The binder covered a largely helical patch on the receiver domain of a bacterial response regulator. One target helix contributed a row of aromatic side chains flanked by acidic ones, while a neighbouring helix and the loop leading into it added aliphatic residues and more glutamates.

Target sequence: MDRTPLILLAERDPYAADFTEHFLRTEGYEVNRVLSAEDALTSAAENPPDVVVVDLLISGANGQRLCSQLLERTRAAVIAISSLASAEAAYSVGAAAFLQKPIEPLELVTEVQKMLNPDAPYPEGKQP

Starting design, a 64-residue minibinder: MSEKIRARMRRMLARMSEEELREHLEFLEEFYEHFTDPITRRRIEEHYAGSLERLAEVERERRQ

A model of the two together, with the target as the first chain:
């Protein structure tokens, strides 16, 4: 049974979260939003996501730990976003992709699509 | 922005109904007022311009 992919968006800035969610929903994904690392873990347990988008500053204490915990507890791929961290820092915690803030939302959509369809060719063959 | 992102934007917009396009434009207008960061504002401007062009295309097709 095919179902709508679920994206867990862990972002403490409500305006950035609104902006990001808009583009994800426009692409046809379901989105759950959380503002803290604790809520991210609770949400992932209750509604297992297909992809998690994590702002590494969400936890204030250690966004790296949140990524590790999500990877241990779910089958979801993790896309890290950050204003401060480098790509190397994100990959060291097991993120499958990294985007520097302020993000281009369609780059994020592209990365989400890659995580959901790792073997699929891009796009549907031809582009204008 | 890049041609790759512009192509993705066109695909996203092509799937929208006229009503969805108008809602998308309203969203972009409201969010432009919230952001002062020049990079984000420029991205919203690019999305807005592409969305207006698509709406114009849809309106022309409807009149045909």
């Amino acid at each position: 049974m095919d179902r709508t992919p679920l994206i867990l968006l862990a972002e403490r800035d409500p305006y950035a979260a609104d902006f990001t969610e808009h583009f994800l929903r426009t692409e046809g994904y379901e989105v759950n939003r959380v503002l803290s690392a604790e809520d991210a873990l609770t949400s992932a347990a209750e509604n297992p996501p297909d992809v998690v988008v994590v702002d590494l500053l969400i936890s204030g204490a250690n966004g790296q730990r949140l990524c590790s915990q999500l990877l241990e507890r779910t089958r979801a791929a993790v896309i890290a976003i950050s204003s401060l961290a480098s790509a190397e820092a994100a990959y060291s915690v097991g993120a499958a992709a990294f985007l520097q803030k302020p993000i281009e939302p369609l780059e994020l959509v592209t990365e989400v699509q890659k995580m959901l369809n790792p073997d699929a060719p891009y796009p549907e063959g031809k582009q204008p | 922005m890049s041609e790759k992102i512009r192509a993705r934007m066109r695909r996203m917009l092509a799937r929208m109904s006229e009503e969805e396009l108008r809602e998308h434009l309203e969203f972009l207008e409201e969010f432009y007022e919230h952001f002062t960061d020049p990079i984000t504002r420029r991205r919203i401007e690019e999305h807005y311009a592409g969305s207006l062009e698509r709406l114009a295309e849809v309106e022309r097709e409807r009149r045909q």

The binder's first helix lay against target L106 and reached across to F23 and E27. Its second helix followed target Y15, F19 and H22, and its third met F19 and the stretch from P102 to L106. All structures and changes in binding described here were computed, and none was measured. Each mutant was compared with the parent sequence, meaning the best design up to that point. Swaps are always in the binder.

## Mutant 1: I5→K + H24→Q

The pair I5→K + H24→Q was predicted to weaken binding. In the parent, I5 rested on target E104, L106 and E107, while H24 hydrogen-bonded to target H22 and lay against F23. The mutant could not be placed reliably on the target, so its contacts were unknown, and either swap could have been responsible.

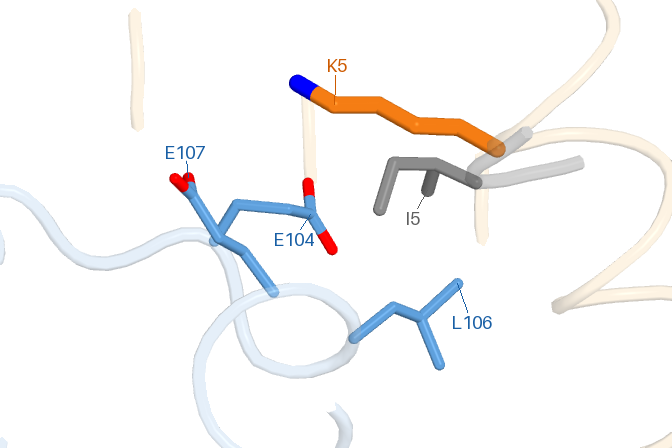
The I5→K swap beside target E104, L106 and E107, with the old side chain gray, the new one orange and target residues blue. Throughout, dashed lines are the polar contacts of just the one model drawn; the text goes by what most predictions agree on, which may be fewer bonds.

## Mutant 2: E18→A

E18→A left predicted binding essentially unchanged. Neither side chain at this second-helix position kept in contact with the target. Elsewhere, binder M12 gained contact with target E27 and binder M16 with target T26, to no evident benefit.

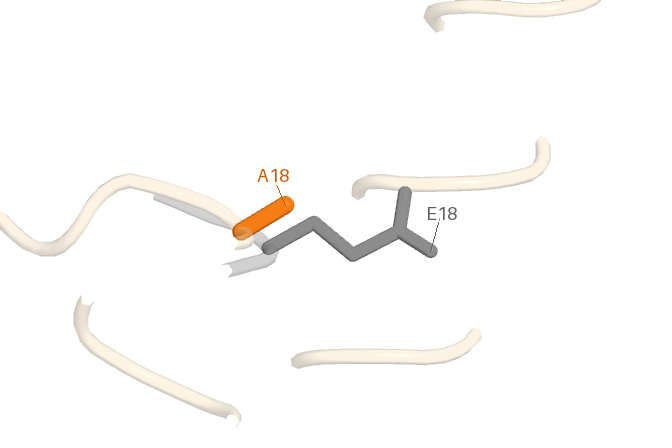
The E18→A swap, with no target residue near enough to be drawn.

## Mutant 3: R8→K

R8→K was predicted to be harmless, though no help. In the first helix, R8 lay on target L106 and T110 and hydrogen-bonded to T110 and Q113. Lysine lost the bond to T110 but kept the rest and added contact with V109, so it seemed an adequate substitute.

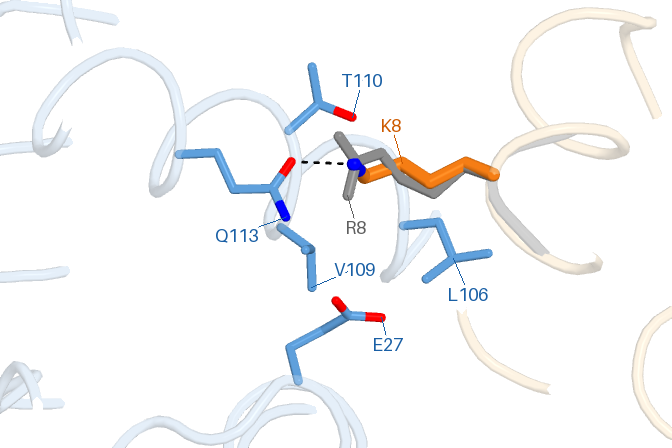
The R8→K swap among target E27, L106, V109, T110 and Q113.

## Mutant 4: H24→S + H47→W

The H24→S + H47→W mutant underperformed in silico. Both histidines had touched target F23, with H24 also bonding to target H22, and H47, in the third helix, meeting L106 and bonding to E104. No trustworthy arrangement of the new complex emerged. Serine may have been too short or tryptophan too bulky, but their effects could not be separated.

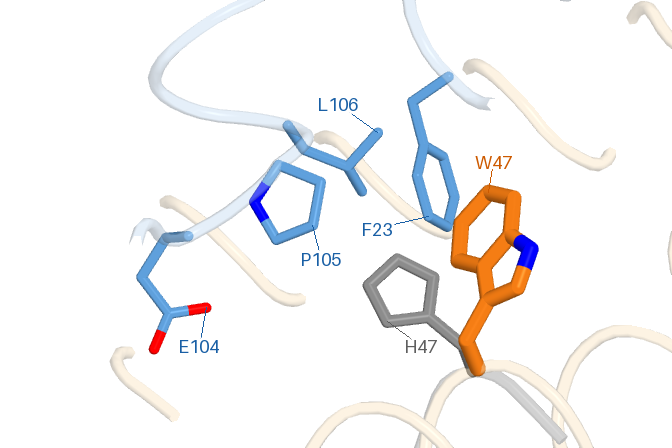
The H47→W swap near target F23, E104, P105 and L106.

## Mutant 5: I44→A

With I44→A, the design was predicted to bind about as well as its parent. Alanine still touched target F19 from the third helix, as isoleucine had, and binder T40 now reached the same ring, perhaps making up for the lost bulk.

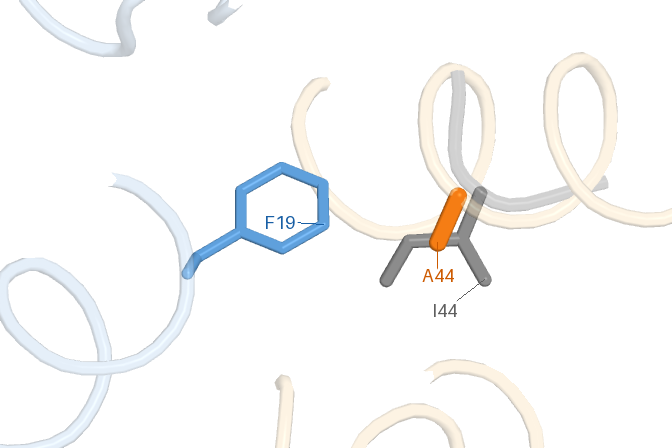
The I44→A swap next to target F19.

## Mutant 6: R8→P + R15→A

Together, R8→P + R15→A made little difference to predicted binding. Proline only grazed target L106 and T110, without arginine's hydrogen bonds, and alanine gave up the salt bridge from binder R15 to target E27. These polar links appeared dispensable, possibly because water competes well for such groups.

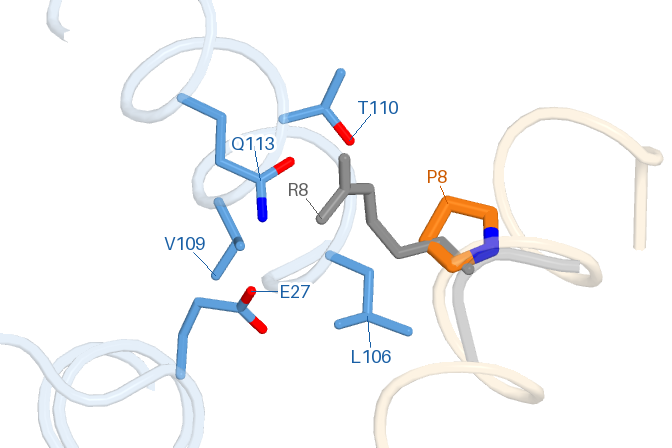
The R8→P swap with target E27, L106, V109, T110 and Q113.

## Mutant 7: F27→H + D37→W

F27→H + D37→W performed on a par with the parent in silico. Binder F27 had lain against target F19 and H22, whereas histidine retained only H22. In the loop after the second helix, tryptophan settled on target P102, which aspartate had only brushed. Binder F31 also lost target Y15 and gained H22. Gains and losses may have cancelled.

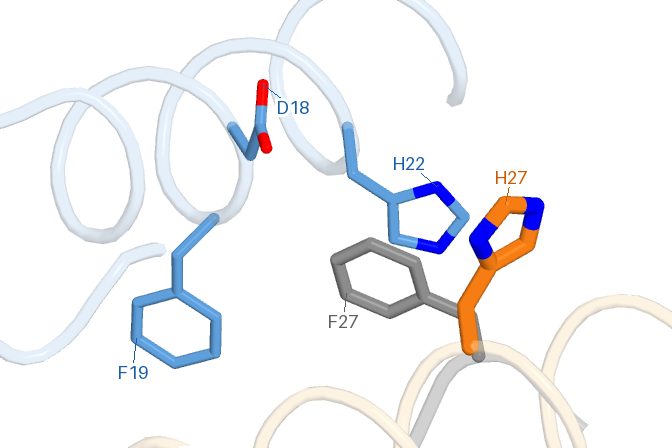
The F27→H swap beside target D18, F19 and H22.

## Mutant 8: R11→Q

R11→Q was predicted to be neutral. From the first helix, arginine had skimmed P123 and E124 near the target's C-terminus. Glutamine made firmer contact with E124, which apparently counted for little.

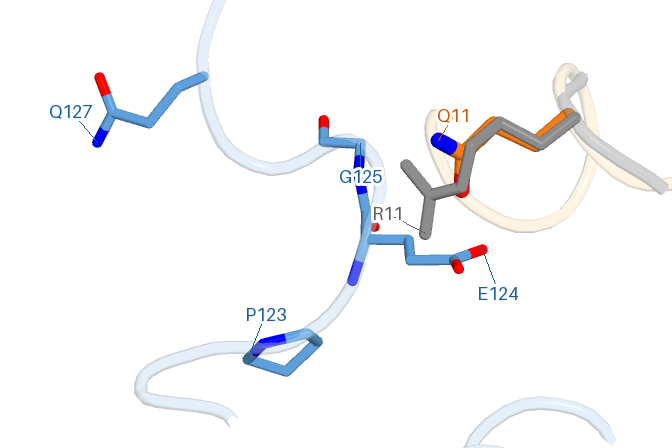
The R11→Q swap near target P123, E124, G125 and Q127.

## Mutant 9: F31→R + H34→K

The combination F31→R + H34→K was predicted to strengthen binding, and it became the parent sequence. In the second helix, F31 had contacted target Y15, D18 and F19. Arginine kept only D18 but formed a salt bridge with it, while K34 leaned on target Y15 as histidine had. The gain came despite binder K4 now lying near the like-charged target K114. The salt bridge was a plausible contributor, although neither swap was made alone.

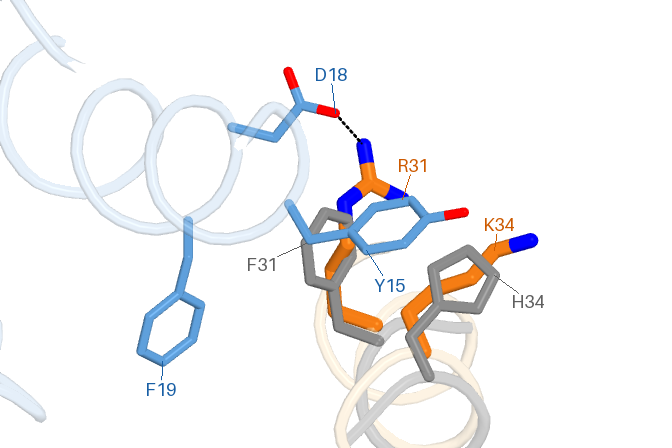
The F31→R + H34→K swaps facing target Y15, D18 and F19.

## Mutant 10: R31→M

R31→M was predicted to improve binding greatly and was carried forward, together with K34. Methionine gave up the salt bridge, stayed against target D18 and regained contact with F19. A flexible, uncharged chain probably suited the edge of this aromatic patch better than a charged one. Because position 34 had also changed, methionine was never compared directly with the original phenylalanine.

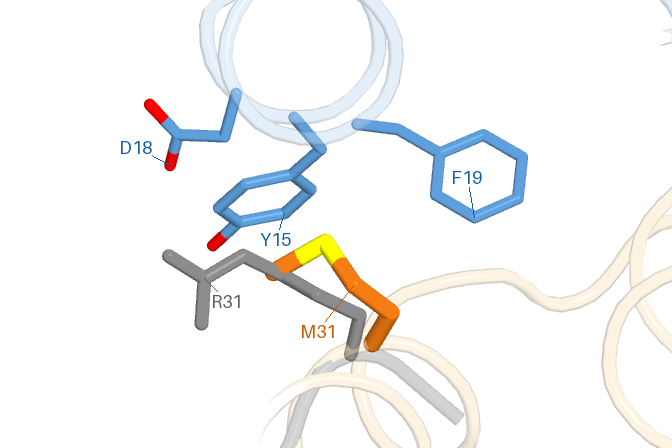
The R31→M swap facing target Y15, D18 and F19.

## Mutant 11: R8→K

In this parent, R8→K had no appreciable effect on predicted binding. Arginine here formed a salt bridge with target E27, touched L106 and V109, and bonded to T110 and Q113. Lysine touched V109 and T110 and bonded only to Q113, further evidence that arginine's extra links were optional.

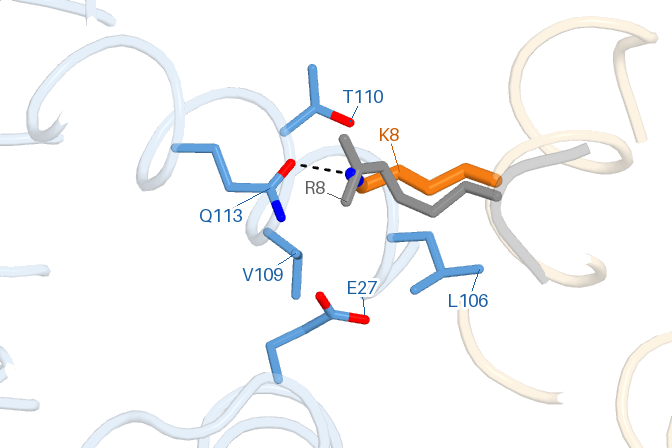
The R8→K swap among target E27, L106, V109, T110 and Q113.

## Mutant 12: E19→Q

E19→Q was predicted to be harmless and brought no gain. This second-helix position had no lasting contact with the target, with or without its charge.

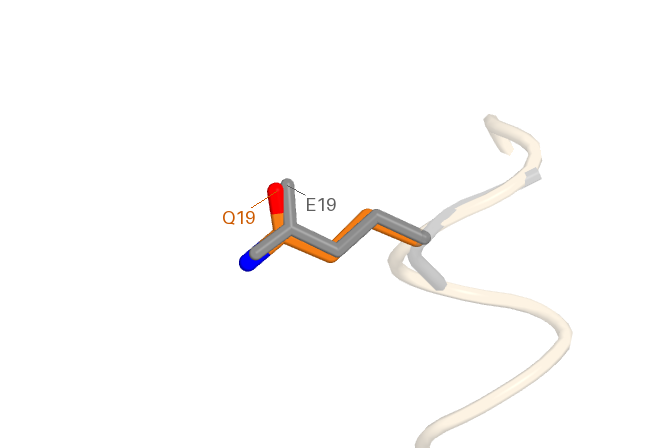
The E19→Q swap, with no target residue close enough to show.

## Mutant 13: L28→M + I44→N

L28→M + I44→N was predicted to impair binding severely. Methionine in the second helix pressed on target F19 and F23, which leucine had scarcely reached. Asparagine remained on F19, and binder M31 gained target Y15, so the contacts alone did not explain the loss. Since alanine had been tolerated at 44 in an earlier parent, reduced size seemed an unlikely cause. A polar amide against F19 may have been costly, or M28 may have crowded the interface.

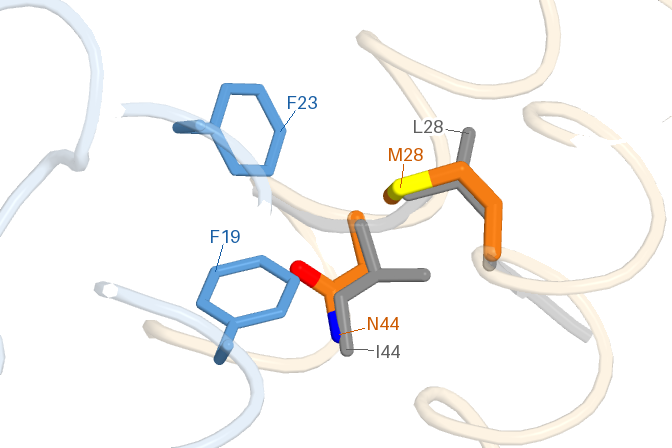
The L28→M + I44→N swaps against target F19 and F23.

## Mutant 14: R15→K

The R15→K mutant matched its parent in silico. Lysine did not sustain the salt bridge to target E27, which, as with alanine at this position, seemed to cost little.

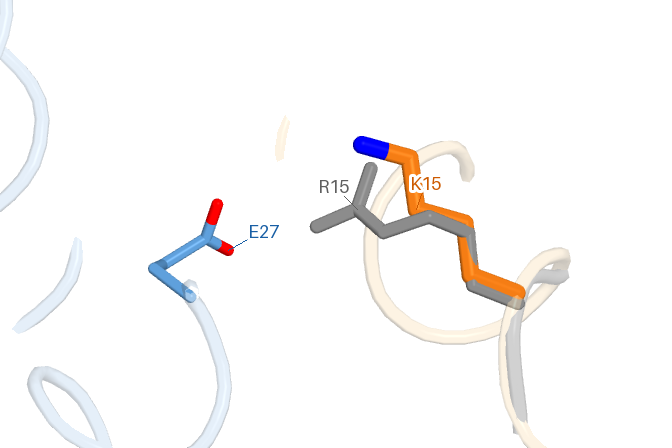
The R15→K swap near target E27.

## Mutant 15: I5→D

With I5→D, the design was predicted to bind far worse. Isoleucine had spanned target E104, L106 and E107. Aspartate retained only E104, placing one negative charge beside another. Repulsion and the loss of nonpolar contact with L106 probably both contributed. The earlier mutant carrying lysine here was consistent with a need for hydrophobic packing, though its second swap left that uncertain.

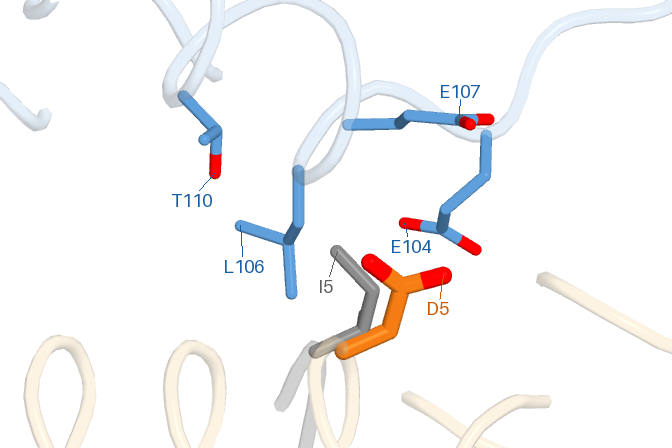
The I5→D swap beside target E104, L106, E107 and T110.

## Mutant 16: R43→M

R43→M outperformed the parent in silico and replaced it. From the third helix, arginine had hydrogen-bonded to the backbone of target P102 and lain along E104, forming a salt bridge. Methionine dropped both polar links and rested on I103 and E104. Nonpolar contact may have been worth more here than interactions that required stripping water from a charge.

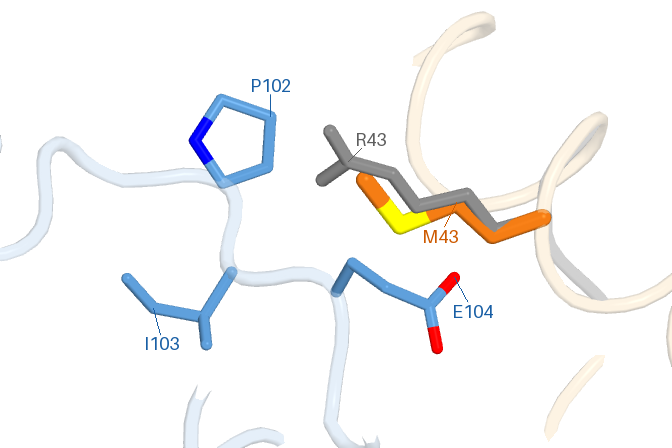
The R43→M swap alongside target P102, I103 and E104.

## Mutant 17: F35→Y

F35→Y was predicted to be very harmful. From the loop after the second helix, phenylalanine had nestled against target Y15, A16 and F19. Tyrosine hydrogen-bonded to the backbone of Y15 and A16 but kept its packing only with Y15. Accommodating the hydroxyl probably drew the ring out of its hydrophobic seat.

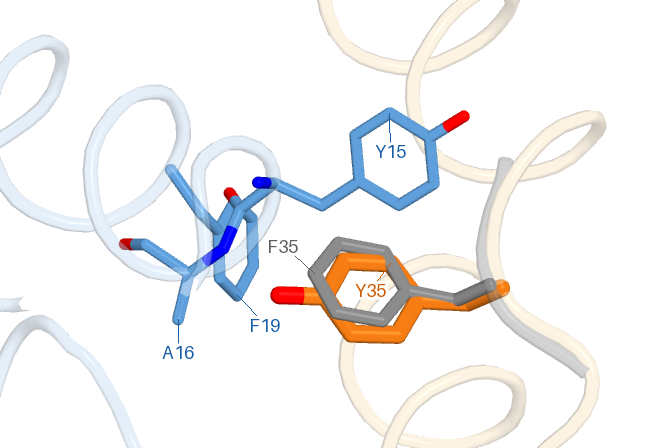
The F35→Y swap against target Y15, A16 and F19.

## The resulting design and the target's preferences

The best design carried F31→M + H34→K + R43→M. It was predicted to bind far better than the starting design, and its interface was modelled with confidence.

Final sequence: MSEKIRARMRRMLARMSEEELREHLEFLEEMYEKFTDPITRRMIEEHYAGSLERLAEVERERRQ

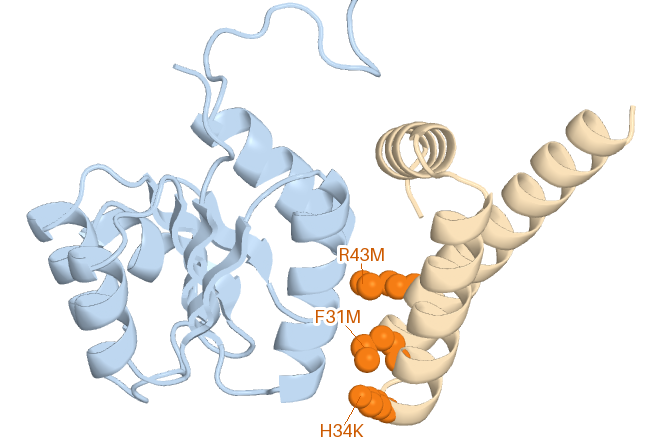
The whole final complex, with the target pale blue, the binder pale orange and side chains that differ from the start as orange spheres.

The predictions favored nonpolar contact with this target, even beside its acidic residues. Single swaps supported isoleucine at binder position 5 against target L106, phenylalanine at 35 against Y15, A16 and F19, methionine at 31 against D18 and F19, and methionine at 43 against I103 and E104. Lysine at 34, on target Y15, was retained without a separate test. Binder H24 and H47 seemed prudent to keep around target F23, although they were changed only in double mutants. Binder M9, M12 and I39 also lined the interface but were never varied.

Binder positions 8, 11, 15, 18 and 19 tolerated the swaps tried, and 44 accepted alanine. The predictions argued against a negative charge at 5, a hydroxyl on the ring at 35, and M28 combined with N44. Salt bridges and hydrogen bonds were poor guides by themselves, since two predicted gains came from exchanging a salt-bridged arginine for methionine, and a large predicted loss came with new hydrogen bonds.